# A nanobody against the helical face of a phage tail protein

An arginine projected from a helix of the target, a phage tail protein from Enterobacterales, into a cluster of acidic and aromatic side chains on the starting nanobody. Nearby, the target offered exposed glutamates and hydrophobic patches. All structures and binding outcomes described here were computed, not measured.

Target sequence: MTEKYNLKALKAALLKSDEHVIEVPMFGTKTFIRRLKAAELQANEDGMKGAIESGDMNEAARLNVELLLSCFTTPDGNRIPAASLPTVDELLAAHDNPTLVEAISTVKRHAVGTLEDAEKN

Starting nanobody: EVQLVESGGGLVQPGGSLTLSCAASGSNFENTPIAWYRQAPGKKRELVAEIFGTGHANYMDSVKGRFTISRDNAKNSVYLQMNSLRAEDTAVYYCAAEDLFSLRGGYSHWGQGTLVTVSS

Backbone model:
Amino acid sequence: MTEKYNLKALKAALLKSDEHVIEVPMFGTKTFIRRLKAAELQANEDGMKGAIESGDMNEAARLNVELLLSCFTTPDGNRIPAASLPTVDELLAAHDNPTLVEAISTVKRHAVGTLEDAEKN
Amino acid sequence: EVQLVESGGGLVQPGGSLTLSCAASGSNFENTPIAWYRQAPGKKRELVAEIFGTGHANYMDSVKGRFTISRDNAKNSVYLQMNSLRAEDTAVYYCAAEDLFSLRGGYSHWGQGTLVTVSS
């Protein structure tokens, strides 16, 4: 029985994933970020293309800040309730573009597995 | 599209110094992370240093304290000051830029490279 190839167990195993949570200093504090899923990156890319094509750079900025906020977790890797995070508008109002771009770059590099090389300092 | 042109490579003796320059053309330079990568013959390309629009810089361990990356937004340029050069620093050095608005991240725009040779 245990030697039988279990297709239901295979499906569950193929969907099982690790959040890949890391500690990263951002915005002057210790943060924990998860690795974005391929579908999340694709949705962000699709939205960015649409915003750029229409010349709506405000929407492009909002999409990236939304992506950034979705990455924060507790040290244990649990998602943070929206009430415990700033809104997109609050974060955009609090920081300049270079600061937000650096944070977004960090999240995207972790998502594609290149962040560890950038953190060698 | 962003275009990057490196310059300043050459032959230098061990313990010597060299300054690499990366001139960028295109919009949004002041917000764009810029990096220097290097590739020695038969080796994988490796990140040497990077600098964000904020001015924050990261360095690989073997160059920390010897190399300094800087940016001049008025000239759309990034510089790599290389001091106390060693034979192991011999490589082709590439300037690279990250485009955060269109793609999945990572450095996507590359220059042609400039050769640095550290030899007696």
């Amino acid at each position: 029985m245990t030697e039988k190839y279990n297709l239901k167990a295979l499906k569950a195993a193929l969907l099982k994933s690790d959040e890949h949570v890391i500690e990263v200093p951002m915005f002057g504090t210790k943060t924990f970020i998860r690795r974005l899923k391929a579908a999340e990156l694709q949705a962000n890319e699709d939205g960015m293309k649409g915003a750029i094509e229409s010349g709506d750079m405000n929407e492009a900025a909002r999409l990236n800040v939304e992506l950034l906020l979705s990455c924060f977790t507790t040290p244990d890797g649990n998602r943070i309730p929206a009430a415990s995070l700033p809104t997109v508008d609050e974060l955009l109002a609090a920081h300049d573009n270079p600061t937000l771009v650096e944070a977004i770059s960090t999240v995207k590099r972790h998502a594609v597995g290149t962040l560890e090389d950038a953190e060698k300092n | 599209e962003v275009q990057l042109v490196e310059s300043g490579g050459g032959l230098v003796q061990p313990g010597g110094s060299l300054t690499l320059s990366c001139a960028a053309s295109g919009s949004n330079f002041e917000n764009t992370p810029i990096a220097w990568y290097r590739q020695a013959p038969g080796k994988k390309r490796e990140l040497v240093a990077e600098i964000f629009g904020t001015g924050h810089a990261n360095y690989m361990d073997s160059v920390k304290g010897r190399f300094t990356i800087s940016r001049d937004n008025a000239k759309n340029s990034v510089y790599l000051q290389m001091n106390s050069l060693r034979a192991e620093d011999t490589a082709v050095y590439y300037c690279a830029a990250e485009d955060l608005f269109s793609l999945r991240g990572g450095y996507s725009h590359w220059g042609q490279g400039t050769l640095v040779t550290v030899s007696s």

Numbering runs sequentially along each chain, without an antibody scheme. The arginine, target Arg109, formed salt bridges with binder Glu50 and Glu98 and lay against binder Phe52 and Tyr107. The binder's CDR2 loop gathered around target Glu102, while CDR3 reached target Glu45 and Met48. Each mutant was made from the best binder so far, the incumbent, and compared with it.

## CDR2 and target Glu102

The replacement Thr54→Ser scored far below the starting design. The threonine had hydrogen-bonded to target Glu102 and packed against both it and Pro98, whereas the mutant could not be placed reliably. Serine keeps the hydroxyl, so the missing methyl group probably supplied packing or helped orient the hydrogen bond.

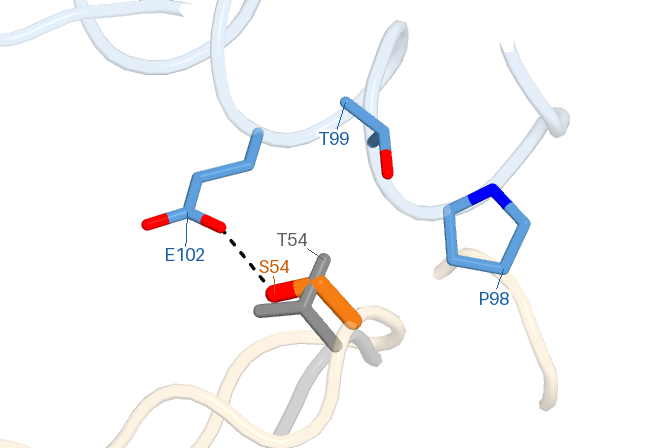
Thr54→Ser beside target Pro98, Thr99 and Glu102, with the old side chain gray, the new one orange and target residues blue. Throughout, dashed lines are the polar contacts of just the one model drawn; the discussion ignores those that don't recur across predictions.

Gly53→Gln was predicted to bind far more weakly. The glycine had only grazed target Pro98, yet with glutamine no dependable pose emerged. The loop may have lacked room for a side chain, or needed a backbone shape that glycine adopts most easily.

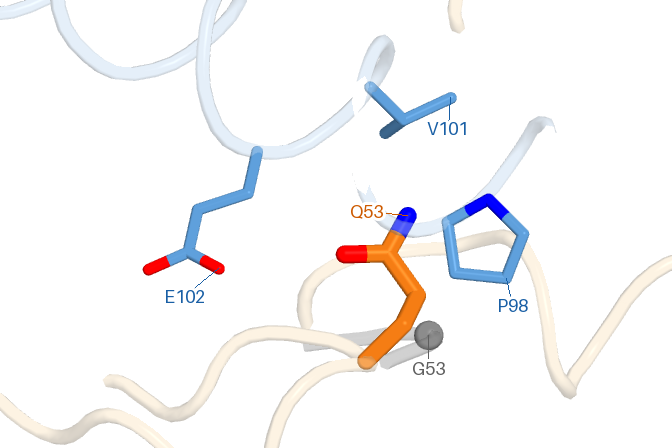
Gly53→Gln near target Pro98, Val101 and Glu102.

The double mutant Glu50→Ala/Leu100→Ile scored below the incumbent. Alanine removed a carboxylate that had paired with target Arg109, while the leucine had rested on target Val101 and made a backbone hydrogen bond with Lys108. Losing the salt bridge was a plausible cost, but the new pose was uncertain and the two effects could not be separated.

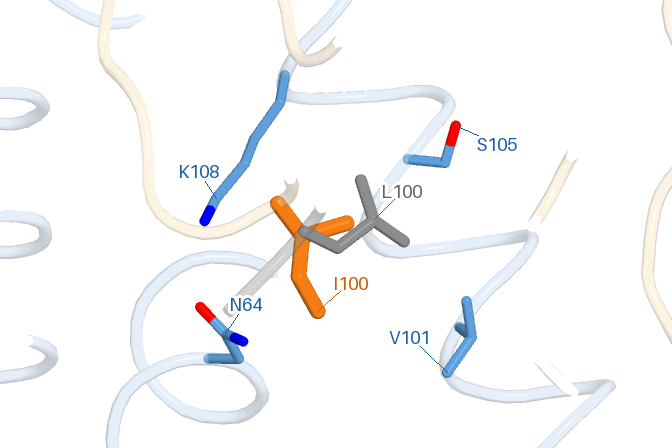
Leu100→Ile among target Asn64, Val101, Ser105 and Lys108.

With His56→Phe, predicted binding was much weaker. The histidine had both lain against target Glu102 and hydrogen-bonded to it, and the mutant had no trustworthy placement. Phenylalanine offers a ring but no hydrogen-bond donor, which suggested that the carboxylate needed a polar partner here.

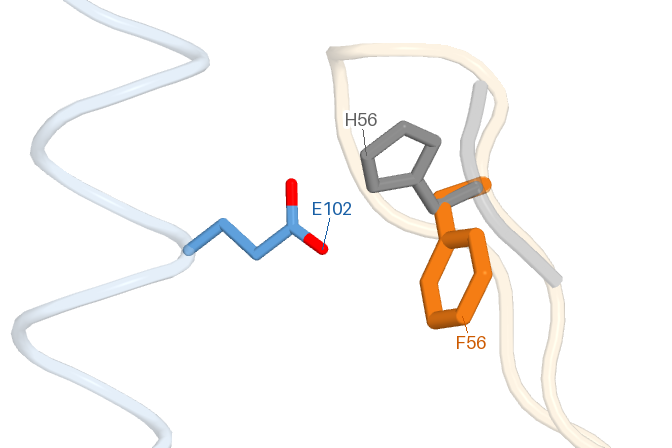
His56→Phe next to target Glu102.

Thr54→Pro scored far below the incumbent. Proline lacks the hydroxyl that had engaged target Glu102, and it also restricts the backbone. No reliable complex was obtained to show which mattered more.

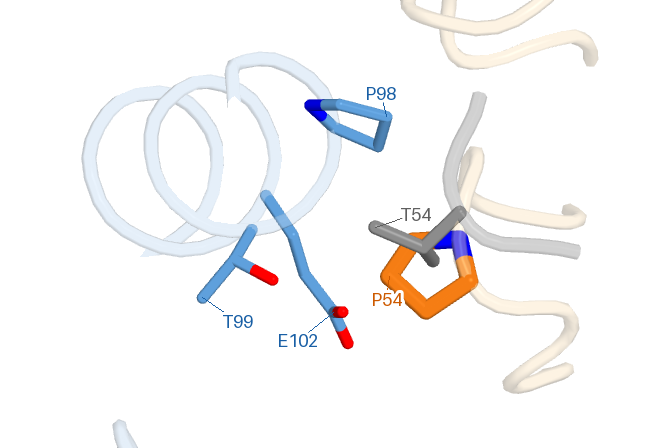
Thr54→Pro with target Pro98, Thr99 and Glu102.

## Target Arg109 and its surroundings

Thr54→Arg/Tyr107→Phe was predicted to bind far more weakly. The pair removed two hydroxyls, which had bonded to target Glu102 and Arg109 respectively, and left the pose unresolved. Arginine complements glutamate in charge but may have been too long for the threonine's place, although either replacement could have contributed.

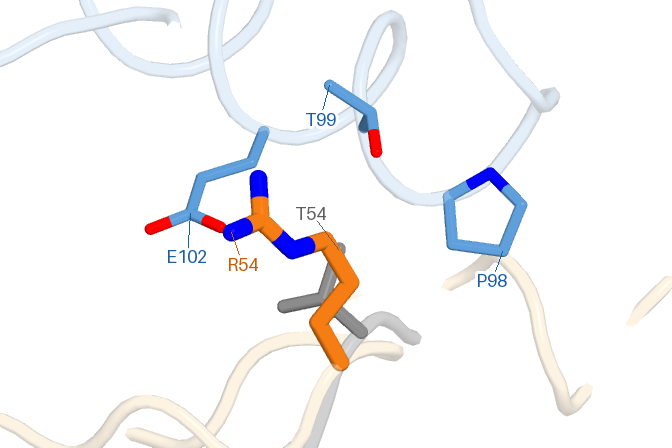
Thr54→Arg alongside target Pro98, Thr99 and Glu102.

Tyr107→Arg scored about level with the incumbent, which was retained. The tyrosine had packed against target Arg109 and hydrogen-bonded to it. In the mutant, the pose shifted and the two positive charges lay close together. These contacts did not explain why the exchange was tolerated.

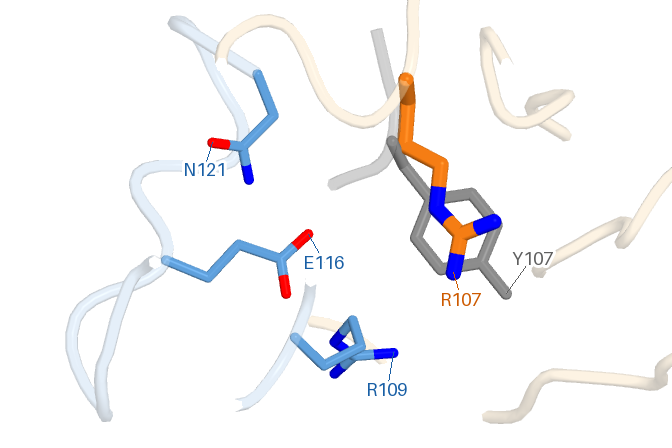
Tyr107→Arg near target Arg109, Glu116 and Asn121.

For Gly53→Phe/Arg104→Tyr, the prediction was much weaker binding. A bulky ring replaced the glycine beside target Pro98, and tyrosine could not reproduce the arginine's salt bridge to target Glu45. The mutant's placement was doubtful. Crowding at binder position 53 would fit the earlier glutamine result, but this pair did not isolate it.

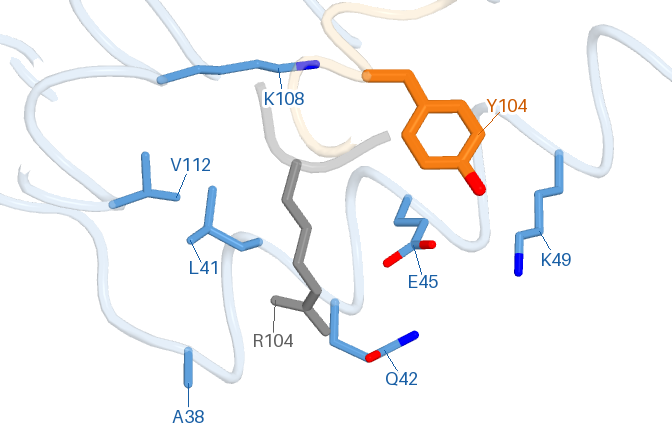
Arg104→Tyr, with the mutant laid onto the incumbent's pose, near target residues including Leu41, Glu45 and Lys49.

Phe52→Asn/Phe101→Leu scored far below the incumbent. Binder Phe52 had covered target Glu102 and Arg109, and binder Phe101 had met target Met48. Without these rings, no convincing pose was found. The smaller side chains presumably buried less surface at one or both sites.

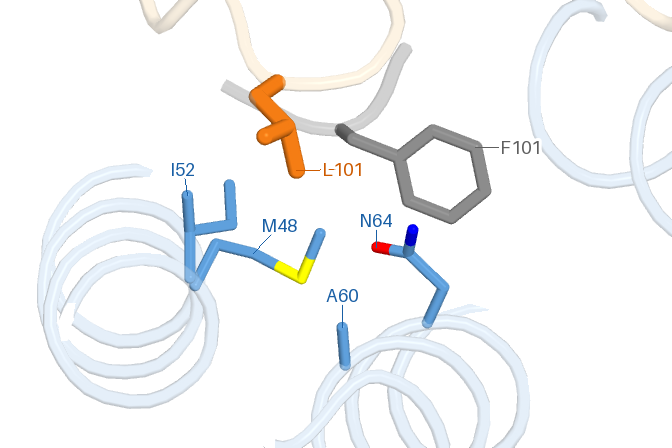
Phe101→Leu, with the mutant laid onto the incumbent's pose, beside target Met48, Ile52, Ala60 and Asn64.

## The patches around target Val101 and Leu41

Asn31→Leu/Arg104→Asn scored above the starting design and became the incumbent. In CDR1, the asparagine had only brushed target Asn97, Pro98 and Val101, whereas leucine packed against the first two. Meanwhile, binder position 104 lost its salt bridge and made no steady contact, and binder Leu100 loosened from target Val101. The added nonpolar packing may have outweighed those losses, though neither replacement was tested alone.

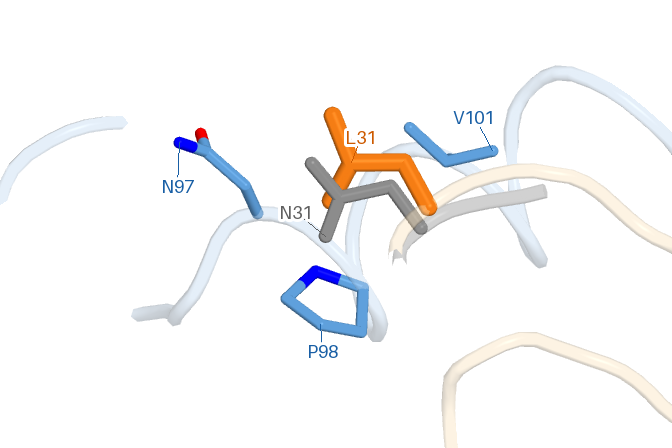
Asn31→Leu with target Asn97, Pro98 and Val101.

Ala57→Thr/Leu100→Ile was predicted to bind more tightly than this new incumbent, and both replacements were carried forward. The leucine had by then only skimmed target Asn64, Val101 and Lys108, but isoleucine settled against the valine. Binder Thr54 also gained contact with target Thr99. Isoleucine branches nearer the backbone and may have fitted better, although binder position 57, without steady target contact before or after, could have acted indirectly. In hindsight, Glu50→Ala seemed the likelier liability in the earlier pair.

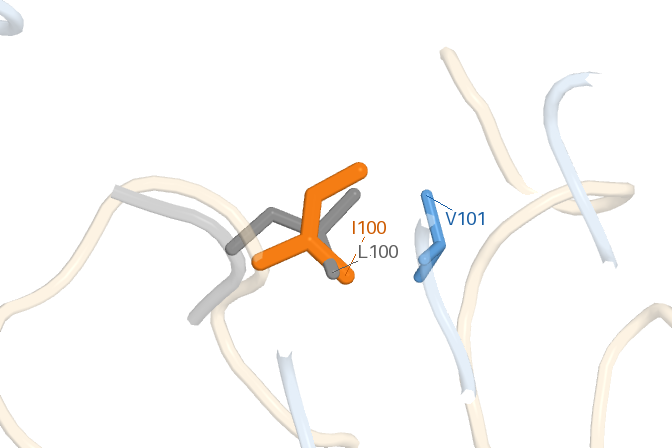
Leu100→Ile beside target Val101.

Leu103→Val scored above the incumbent and took its place. Leucine had packed against target Leu41 and Glu45, and valine kept both contacts while adding Asn44. Elsewhere, binder Leu47 lost its packing against target Ala118, as did binder Thr54 against target Thr99. The compact branched side chain apparently sat better against the helix, showing that a smaller residue need not make less contact.

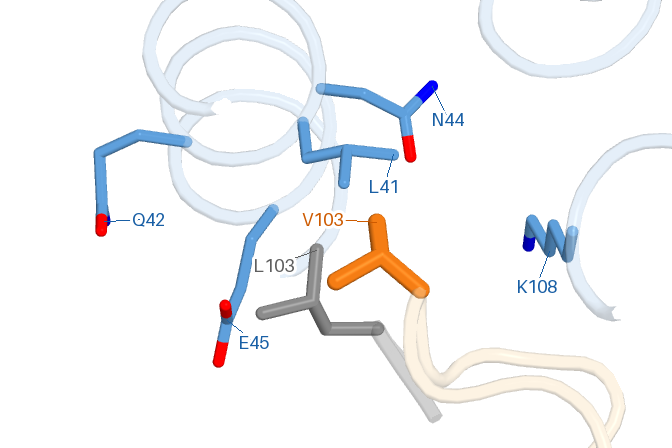
Leu103→Val among target Leu41, Gln42, Asn44, Glu45 and Lys108.

## The target's C-terminal stretch

Gly105→Leu was predicted to bind far more weakly. Leucine packed against target Lys108 and Val112, but the glycine's backbone hydrogen bond to target Thr114 disappeared. Although binder Tyr107 gained packing against target Arg109, the losses spread along CDR3: binder Ser102 lost its backbone hydrogen bond to target Lys108, and binder Phe101 and Val103 came away from target Met48 and Leu41, respectively. Making room for the side chain probably displaced the loop.

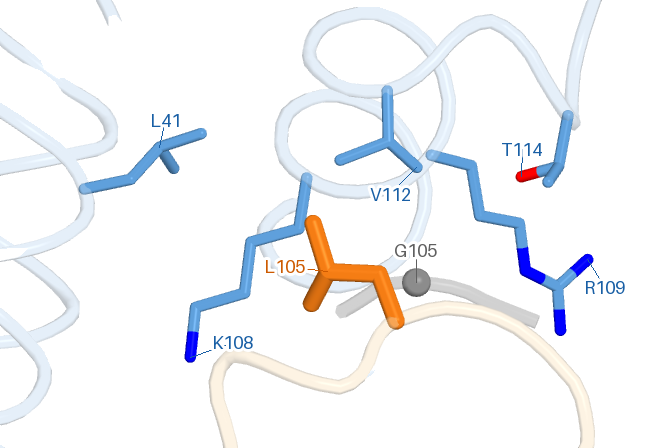
Gly105→Leu near target Leu41, Lys108, Arg109, Val112 and Thr114.

Gly53→Asp/Asn58→Pro scored far below the incumbent. The nanobody adopted a different pose, in which proline lay against target Arg109, whereas the asparagine had made no steady contact. Aspartate, replacing the glycine that had grazed target Pro98, sat close to target Glu102. Charge repulsion may have contributed, as may an altered CDR2 backbone, since neutral residues at binder position 53 had also accompanied large losses.

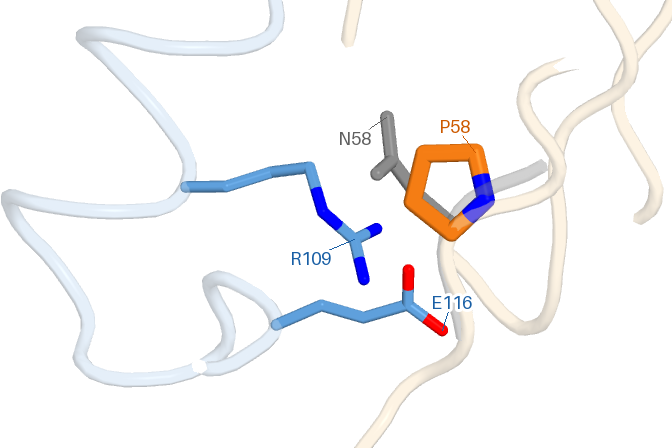
Asn58→Pro, with the incumbent laid onto the mutant's pose, beside target Arg109 and Glu116.

Tyr59→Ser/Gly105→Tyr was predicted to bind more weakly. In a shifted pose, binder position 59 traded a glancing contact with target Asn121 for one with Ala118. The new tyrosine packed against target Leu41, Lys108 and Val112 and hydrogen-bonded to target Asn44 and the Leu41 backbone. Binder Pro33, Glu98 and Ile100 gained contacts too. However, the backbone hydrogen bonds to target Thr114 and Lys108 were lost again, along with the packing of binder Leu31 against target Val101 and binder Phe101 against target Ile52. The new contacts seemingly failed to repay these losses, although the serine's share was unknown.

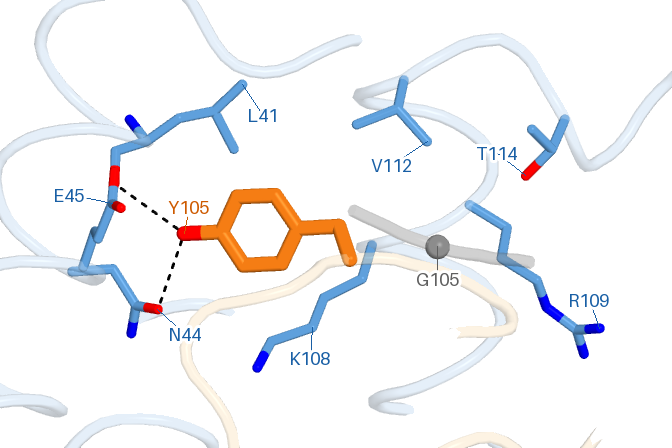
Gly105→Tyr among target residues including Leu41, Asn44, Lys108, Val112 and Thr114.

## The interface as a whole

The best design carried Asn31→Leu/Ala57→Thr/Leu100→Ile/Leu103→Val/Arg104→Asn. It scored far above the starting nanobody, and its interface was modelled with confidence.

Final sequence: EVQLVESGGGLVQPGGSLTLSCAASGSNFELTPIAWYRQAPGKKRELVAEIFGTGHTNYMDSVKGRFTISRDNAKNSVYLQMNSLRAEDTAVYYCAAEDIFSVNGGYSHWGQGTLVTVSS

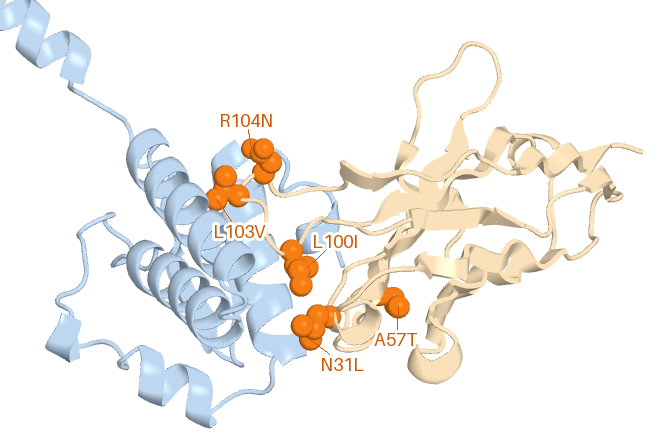
The whole final complex, with the target pale blue, the binder pale orange and side chains that differ from the start shown as orange spheres.

The predictions favored a binder that preserved a closely fitted polar core. Acidic side chains at binder positions 50 and 98 paired with target Arg109, the latter also hydrogen-bonding to target Ser105. Binder Thr54 and His56 supplied hydrogen bonds to target Glu102, and the ring of binder Phe52 spanned the two charged target residues. Binder Tyr107 also bonded to target Arg109, but its position tolerated arginine.

Around this core, the favored design offered hydrophobic side chains of suitable shape: binder Leu31 against target Asn97, Pro98 and Val101; binder Ile100 against that same valine; binder Phe101 against target Met48, Ile52 and Met57; and binder Val103 against target Leu41, Asn44 and Glu45. It needed no salt bridge from binder position 104.

The predictions argued against replacing binder Thr54 or His56, even with similar-looking residues, and, less directly, against removing binder Glu50 or shrinking both interface phenylalanines together. They also favored keeping glycine at binder positions 53 and 105, where every mutant with an added side chain scored below its incumbent, even when it gained contacts.